# Designing a minibinder against a KTSC domain

A surface that mixes hydroxyl groups, arginines and exposed hydrophobic side chains poses a problem of placement: a binder has to cover the greasy parts without leaving a polar group buried and unpaired. The site considered here, on a KTSC domain-containing protein from *Aurantimonas manganoxydans*, is such a surface, and the binder is a helical miniprotein of 68 residues. All structures and changes in binding described here come from computation, not experiment.

Target sequence: MNSAGGDLIQSRRLGRSALFPRETMLRILAVLLLMTTVAHADDVLDRVKQVNNVRYAALTPSGSSVRAVVYDRHDTQVVRKLCEVSSDFRYVFIVPLGEFNKAHRELNRVPITRTVQHSCKG

Starting binder: QYRELRRLLARLKSGRASEAEKRRIYKAFEDAMNDEINRTGKPPPGYDEMFNAGSPREVIRAAERFLQ

Backbone model:
Amino acid sequence: MNSAGGDLIQSRRLGRSALFPRETMLRILAVLLLMTTVAHADDVLDRVKQVNNVRYAALTPSGSSVRAVVYDRHDTQVVRKLCEVSSDFRYVFIVPLGEFNKAHRELNRVPITRTVQHSCKG
Amino acid sequence: QYRELRRLLARLKSGRASEAEKRRIYKAFEDAMNDEINRTGKPPPGYDEMFNAGSPREVIRAAERFLQ
Repeated sequence: MNSAGGDLIQSRRLGRSALFPRETMLRILAVLLLMTTVAHADDVLDRVKQVNNVRYAALTPSGSSVRAVVYDRHDTQVVRKLCEVSSDFRYVFIVPLGEFNKAHRELNRVPITRTVQHSCKG
Repeated sequence: QYRELRRLLARLKSGRASEAEKRRIYKAFEDAMNDEINRTGKPPPGYDEMFNAGSPREVIRAAERFLQ
């Protein structure tokens, strides 16, 4: 591993002969994937929370579904806008504000039977 | 019926799954639990724990309750 670290020696001209070792390239790719994944998850939830009519929200552990507390459960655009936040979303669960309040504003206490499930993929 | 889900749980418990693989495993359980709700009208064991999980360990516990 360390023997390939002499990259300066291999940069004879414009560095055209300096190739990263396969292991180093894989490590750089892995770090970029990890950083992208973390930033992507935070960005997705932030965008969900910025959708008009959304009071509060949480992603599921996979990040493929979202539970969203809404001020106006009759707004016909909120599901569409939530589905547009990420092409990976499968379900949106609309939580009426009244149910959220009955659960003392703790989303994890709202029974799934008190939410409205919408499929983003069909 | 749950044979594939048990395989995925074992993979998750091994600690060797990548972050992307973990998310696919989480989705498989979430989808299975949502299919149960759609079929029966009632959340299965482990549903609330799964959907509130903040760590792989909590997901494992929820998945185990689902598969018991």

The target offers a loop carrying T60, P61 and S62, strand residues including R67, Y91, F93 and Q117, a loop arginine at R90, and a stretch from N108 to T113. Every residue mentioned with a number of 60 or above is the target's, and every lower one is the binder's. Each mutant is made from, and compared with, the working design, meaning the best so far.

## Around the T60–S62 loop and Y91

The first mutant is M50L, in binder helix 3, where methionine only grazes target P61. Following this mutation, the complex shows essentially unchanged predicted binding. Leucine is just as peripheral, so there is probably little to gain or lose, and M50 stays.

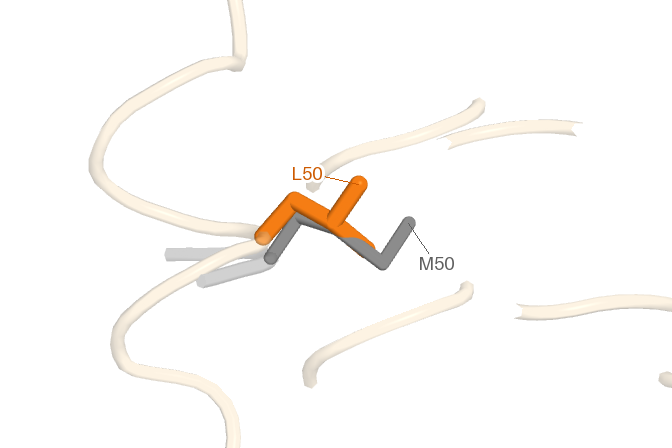
M50L, with no target residue near enough to draw; close-ups show the old side chain in gray, the new in orange and any target residues in blue. Throughout, dashed lines are the polar contacts of just the one model drawn; some don't hold up in repeat predictions, and the text doesn't count them.

E30F replaces a helix 2 glutamate that hydrogen bonds to target T60 and to both the side chain and backbone of S62. Binding drops steeply in the model, and the binder can no longer be placed reliably. A phenyl ring cannot take over those hydrogen bonds, which is the likely cause.

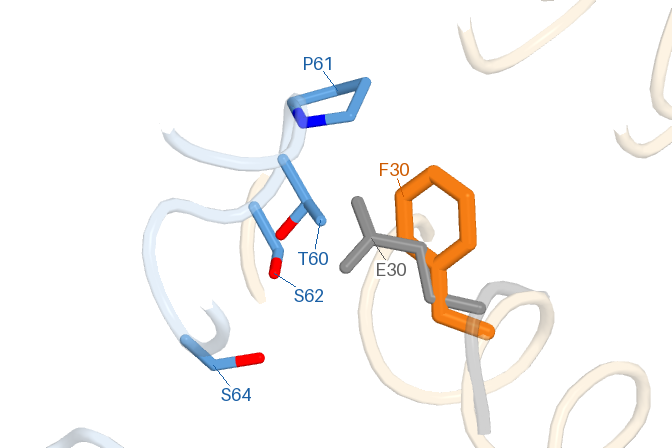
E30F laid onto the earlier design's pose, with target T60, P61, S62 and S64.

Y26N and N34F come together in helix 2, where Y26 lies against target P61 and S62, and N34 against Y91. Predicted affinity declines from that of the working design. The binding mode becomes uncertain, and the blame cannot be divided between removing one ring and adding another. Neither mutation is kept.

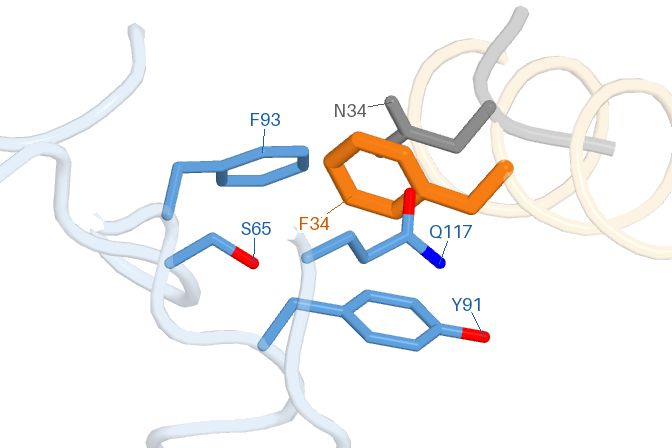
N34F near target S65, Y91, F93 and Q117.

## Helix 3 facing N108 and I112

The next mutant pairs Y47F with N52H. Y47 rests on target I112, while N52 hydrogen bonds to R67 and touches N108. The pair appears to leave modelled affinity higher, and both mutations enter the working design. F47 contacts F93 as well as I112, H52 keeps the R67 bond and adds one to the N108 backbone, and binder N34 gains a bond to Q117. Losing a hydroxyl may suit this hydrophobic patch, but neither mutation can be credited alone.

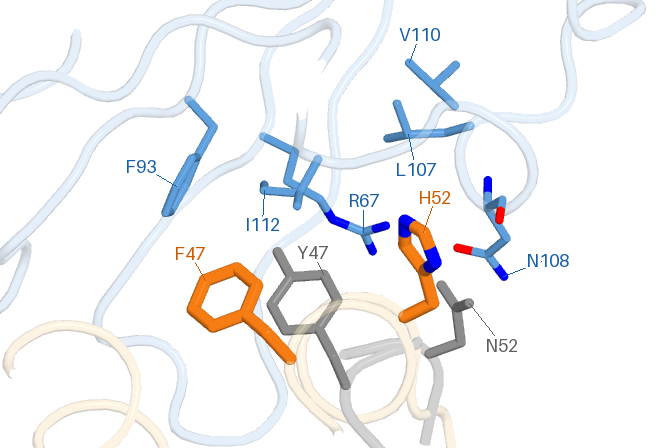
Y47F and N52H among target R67, F93, N108 and I112.

H52G removes that histidine side chain, with its contacts to target R67 and N108. The resulting complex shows improved predicted binding, and G52 is carried forward. What remains is a hydrogen bond from the glycine backbone to N108. The shorter set of contacts does not explain the gain, though glycine may let the main chain settle more comfortably against the target.

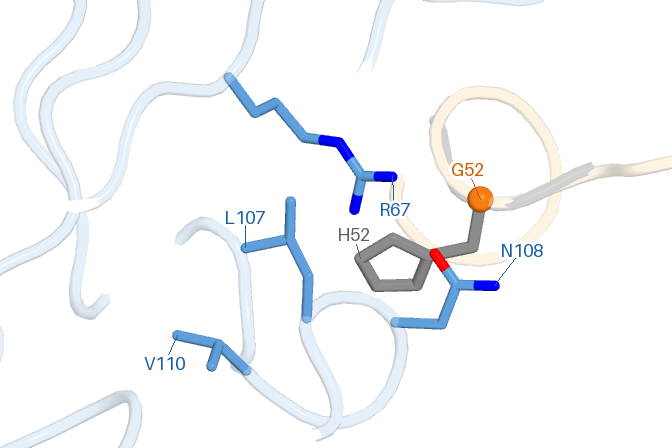
H52G beside target R67, L107, N108 and V110.

## Between Y91 and the T60–S62 loop

N34I changes an asparagine that now leans on target Y91 and hydrogen bonds to Q117. Binding holds steady in the model, so N34 is retained. Isoleucine touches Y91 and F93, but the Q117 bond goes, as does one between binder N38 and Y91. Added hydrophobic contact may roughly repay the lost polar interactions.

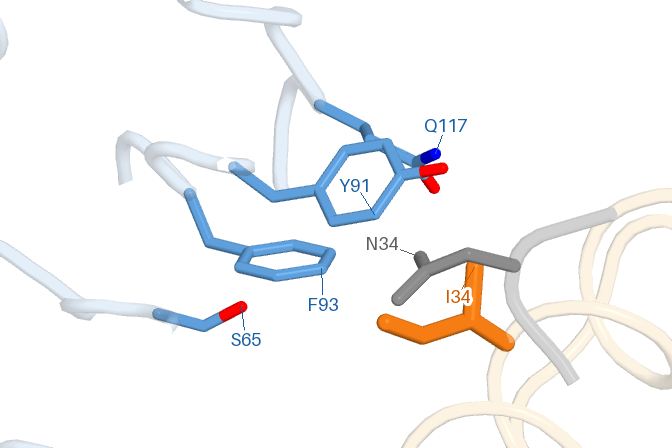
N34I with target Y91, F93 and Q117.

E30R puts arginine in place of the glutamate bonded to target T60 and S62. Computed affinity falls far below the working design's, and no dependable arrangement of the complex emerges. Arginine is longer, positive and a hydrogen bond donor, so it is probably a poor match for groups that were donating to a carboxylate.

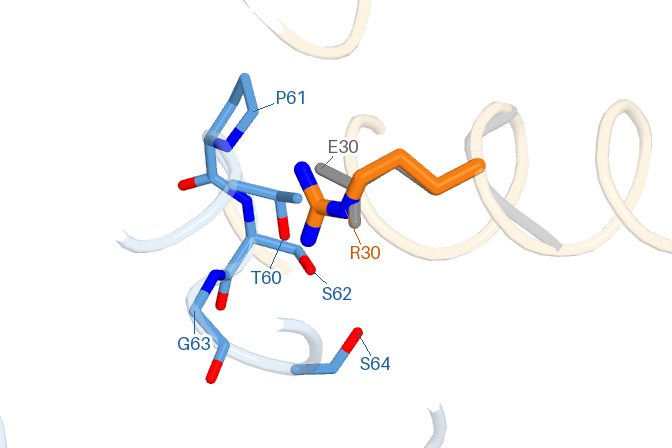
E30R superimposed on the earlier design's pose, with the target loop from T60 to S64.

M50L returns in the updated background, where methionine still only brushes target P61. It would seem to leave predicted affinity where it was. Leucine again makes marginal contact, consistent with a position at the fringe of the interface, and it is not adopted.

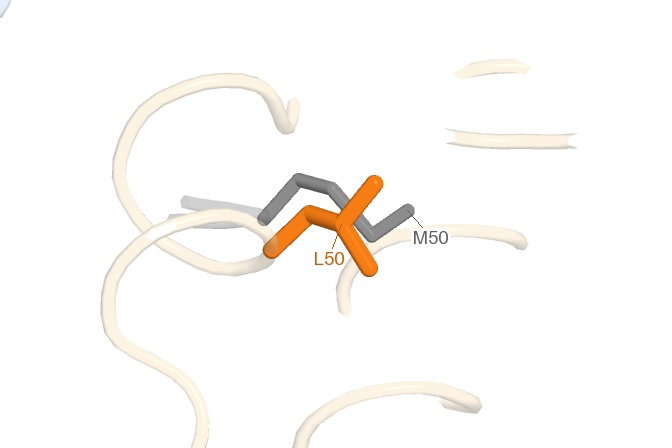
M50L, with no target residue close enough to appear.

N34L is combined with V59I. N34 meets target Y91 and Q117, and V59, in helix 4, sits against P61. Following these mutations, predicted binding is about the same, and neither is kept. L34 contacts R90 and Y91 without the Q117 bond, I59 stays on P61, and binder E30 picks up a bond to S64. Both sites may tolerate these aliphatic side chains, although opposing effects could also cancel.

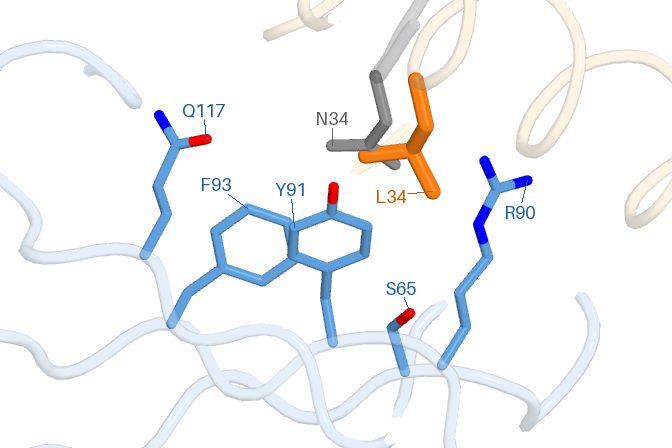
N34L near target R90, Y91, F93 and Q117.

## The patch between T60, F93 and I112

F51L alters a helix 3 phenylalanine that touches target T60 and F93 while its backbone hydrogen bonds to R67. Binding rises in the model, and L51 joins the working design. Leucine preserves those interactions and adds close contact with R67 and I112. Its branched, flexible side chain probably fits this space better than a flat ring.

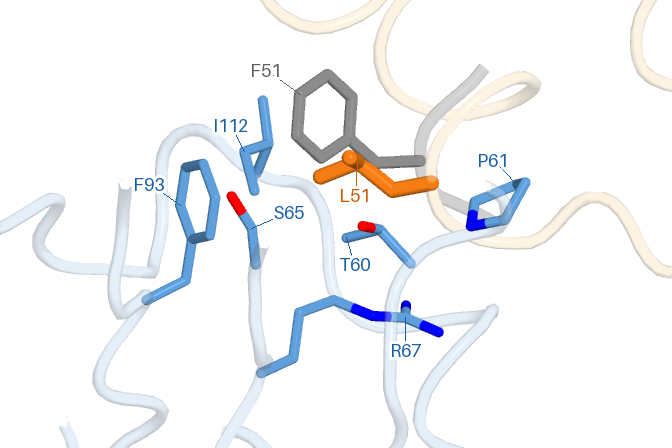
F51L surrounded by target T60, R67, F93 and I112.

L51V shortens the leucine that spans target T60, R67, F93 and I112. Predicted affinity declines, and L51 stays. Valine reaches only T60 and F93, and the backbone bond to R67 disappears. Farther off, binder D31 loses its close packing with R90, and D35 its salt bridge to the same arginine. Valine seems too short to fill the space, and the binder may shift as a result.

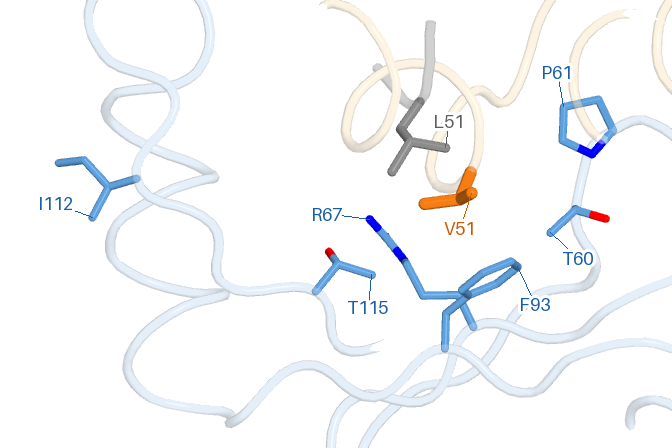
L51V with target T60, R67, F93 and I112.

## The target-facing side of helix 2

E30Y exchanges the carboxylate bonded to target T60 and S62 for a phenol. This appears to leave modelled affinity far lower, with no trustworthy placement of the binder. Tyrosine can hydrogen bond, but a lone hydroxyl on a bulky ring is unlikely to reproduce the geometry or charge of glutamate.

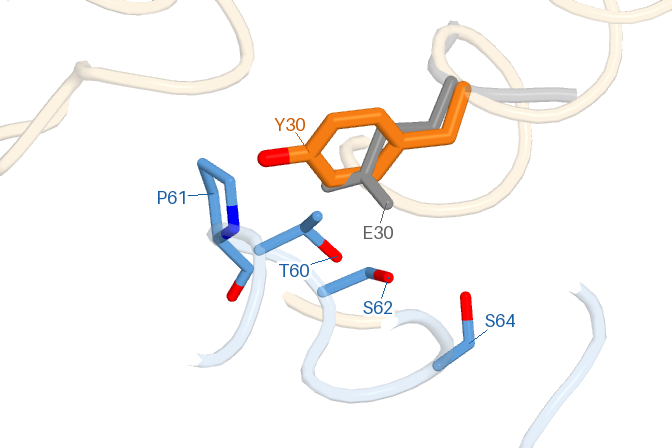
E30Y overlaid on the earlier design's pose, beside target T60, P61, S62 and S64.

N38D converts the amide that hydrogen bonds to target Y91 into a carboxylate. The complex shows severely impaired predicted binding. D38 makes no lasting contact with the target, and binder D31 no longer lies closely against R90. The bond to Y91 may need the amide as donor, or another negative charge may be unwelcome near binder D31 and D35.

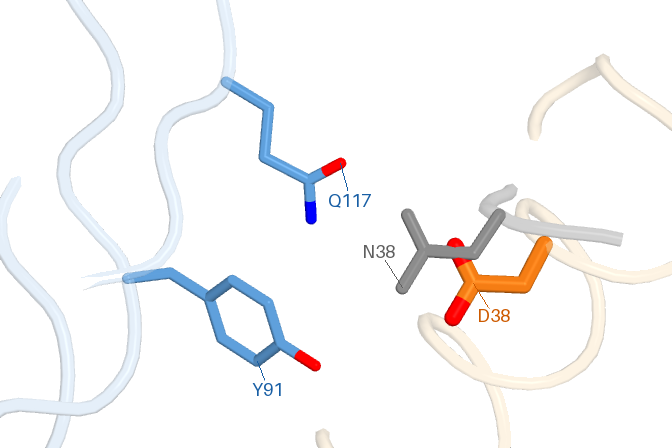
N38D near target Y91 and Q117.

Y26H substitutes a smaller, more polar ring for the tyrosine covering target P61 and S62. Binding drops sharply in the model, and the docking becomes uncertain. Aromatic rings stack well against proline, and histidine probably covers it less effectively. That reading also fits the earlier mutant containing Y26N, although it carried another mutation.

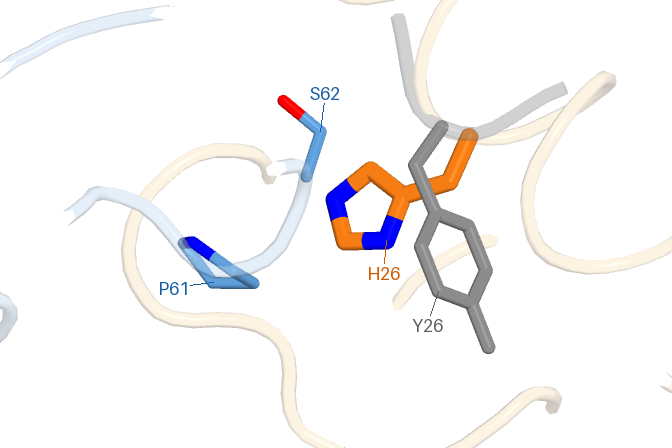
Y26H beside target P61 and S62.

E30Q nearly preserves the shape of the glutamate that engages target T60 and S62, while removing its charge. Computed affinity shows a large decline, again without a reliable structure for the complex. Bulk alone therefore cannot account for the results at this position. The loop's hydroxyls and backbone appear to need a charged group that accepts hydrogen bonds through both oxygens.

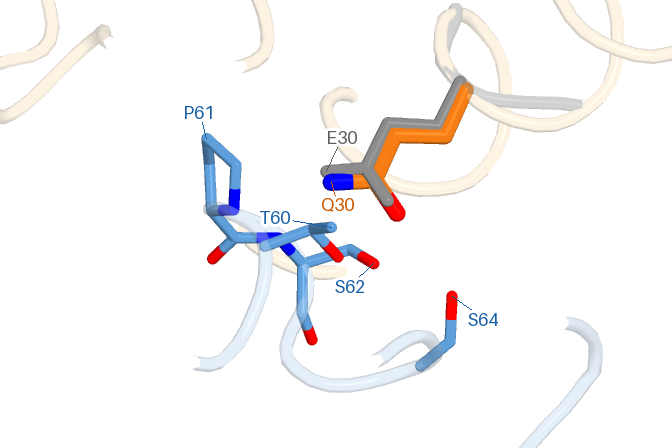
E30Q placed on the earlier design's pose, with target T60, P61, S62 and S64.

N34D introduces a charge where asparagine contacts target Y91 and bonds to Q117. It would seem to leave predicted affinity much lower, and the binder's position is unresolved. Since isoleucine gives up the Q117 bond at no evident net cost, the likelier problem is burying a carboxylate beside the target's aromatic rings.

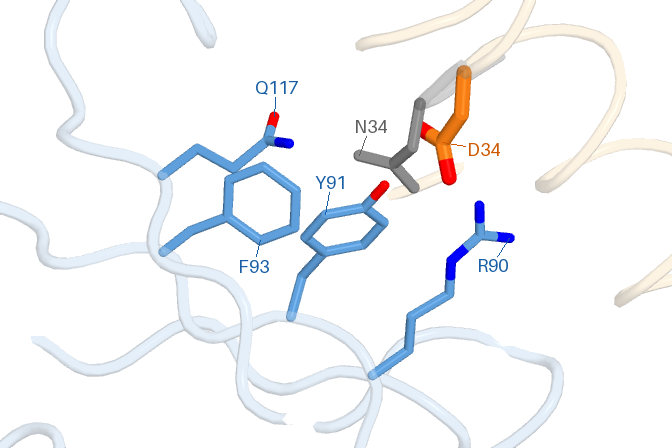
N34D among target R90, Y91, F93 and Q117.

## Contacts around F93, N108 and I112

D48F and L51Y both fall in helix 3. D48 touches target I112 and hydrogen bonds to its backbone, while L51 meets T60, R67, F93 and I112. Following the two mutations, predicted binding is greatly weakened. F48 lies against P111 and I112 but lacks the hydrogen bond. Y51 keeps the backbone bond to R67 while losing close packing with it, and binder P43 loses contact with T113. The missing bond, crowding by the rings, or both could be responsible.

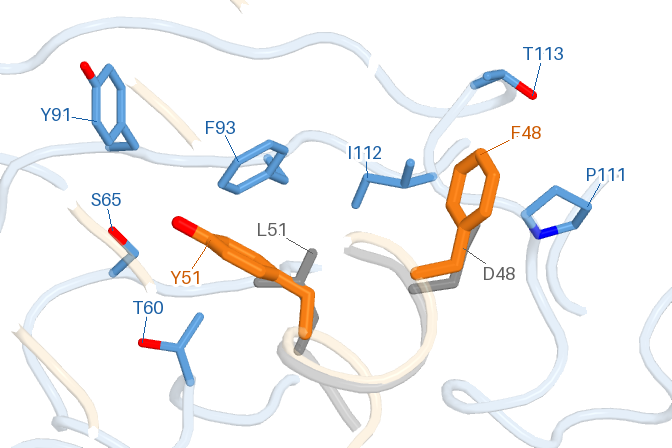
D48F and L51Y with target T60, F93, P111, I112 and T113.

N34D is also paired with G52N, altering the asparagine at target Y91 and Q117 and the glycine whose backbone bonds to N108. Binding drops heavily in the model, which yields no credible docked structure. N34D does this by itself, so the mutant says little about restoring asparagine at position 52.

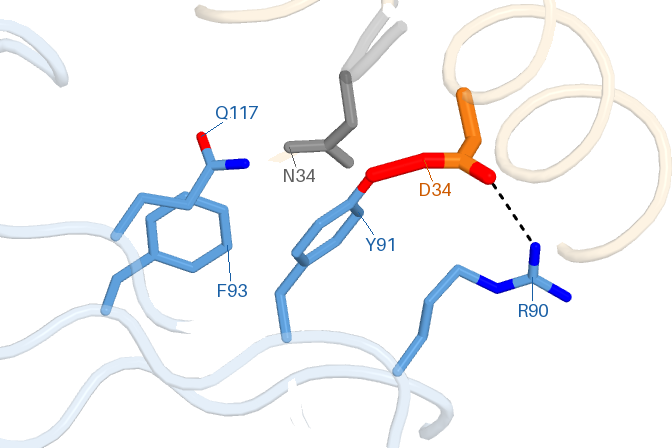
N34D beside target R90, Y91, F93 and Q117.

## What the target wants

The best design carries Y47F, F51L and N52G, the last reached by way of histidine. Its interface is modelled with confidence, and its predicted binding is far better than that of the starting binder.

Final binder: QYRELRRLLARLKSGRASEAEKRRIYKAFEDAMNDEINRTGKPPPGFDEMLGAGSPREVIRAAERFLQ

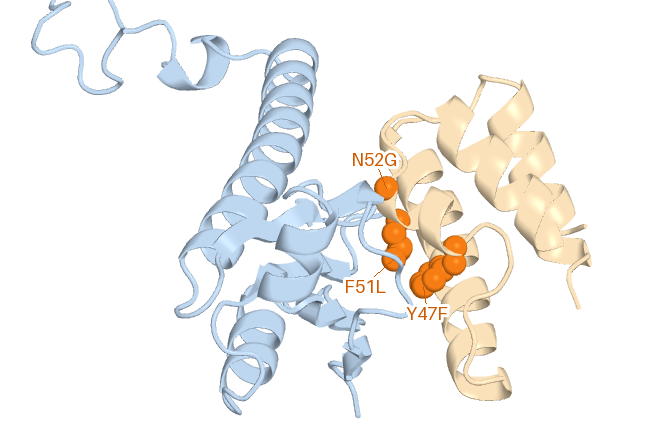
The final complex, with the target in pale blue, the binder in pale orange and side chains that differ from the start as orange spheres.

At the target's T60–S62 loop, the predictions favor glutamate at binder position 30 and tyrosine at 26. Every replacement tried for E30, even glutamine, brings a large predicted loss, as does histidine for Y26.

Along the rest of helix 2, they favor uncharged side chains facing Y91: asparagine at 38, and asparagine, isoleucine or probably leucine at 34. Aspartate is to be avoided at both. The acids D31 and D35 pair with target R90 in the model, though neither is tested by mutation.

Around target F93 and I112, the predictions favor a close hydrophobic fit, with leucine at 51 preferred to phenylalanine or valine. F47 lies on the same patch, but its benefit is never isolated. D48 is best left bonded to the I112 backbone, since aromatic substitutions at 48 and 51 together fare badly. Glycine is favored at 52, where the binder's main chain meets N108, while the conservative changes tried at 50 and 59 offer no predicted gain.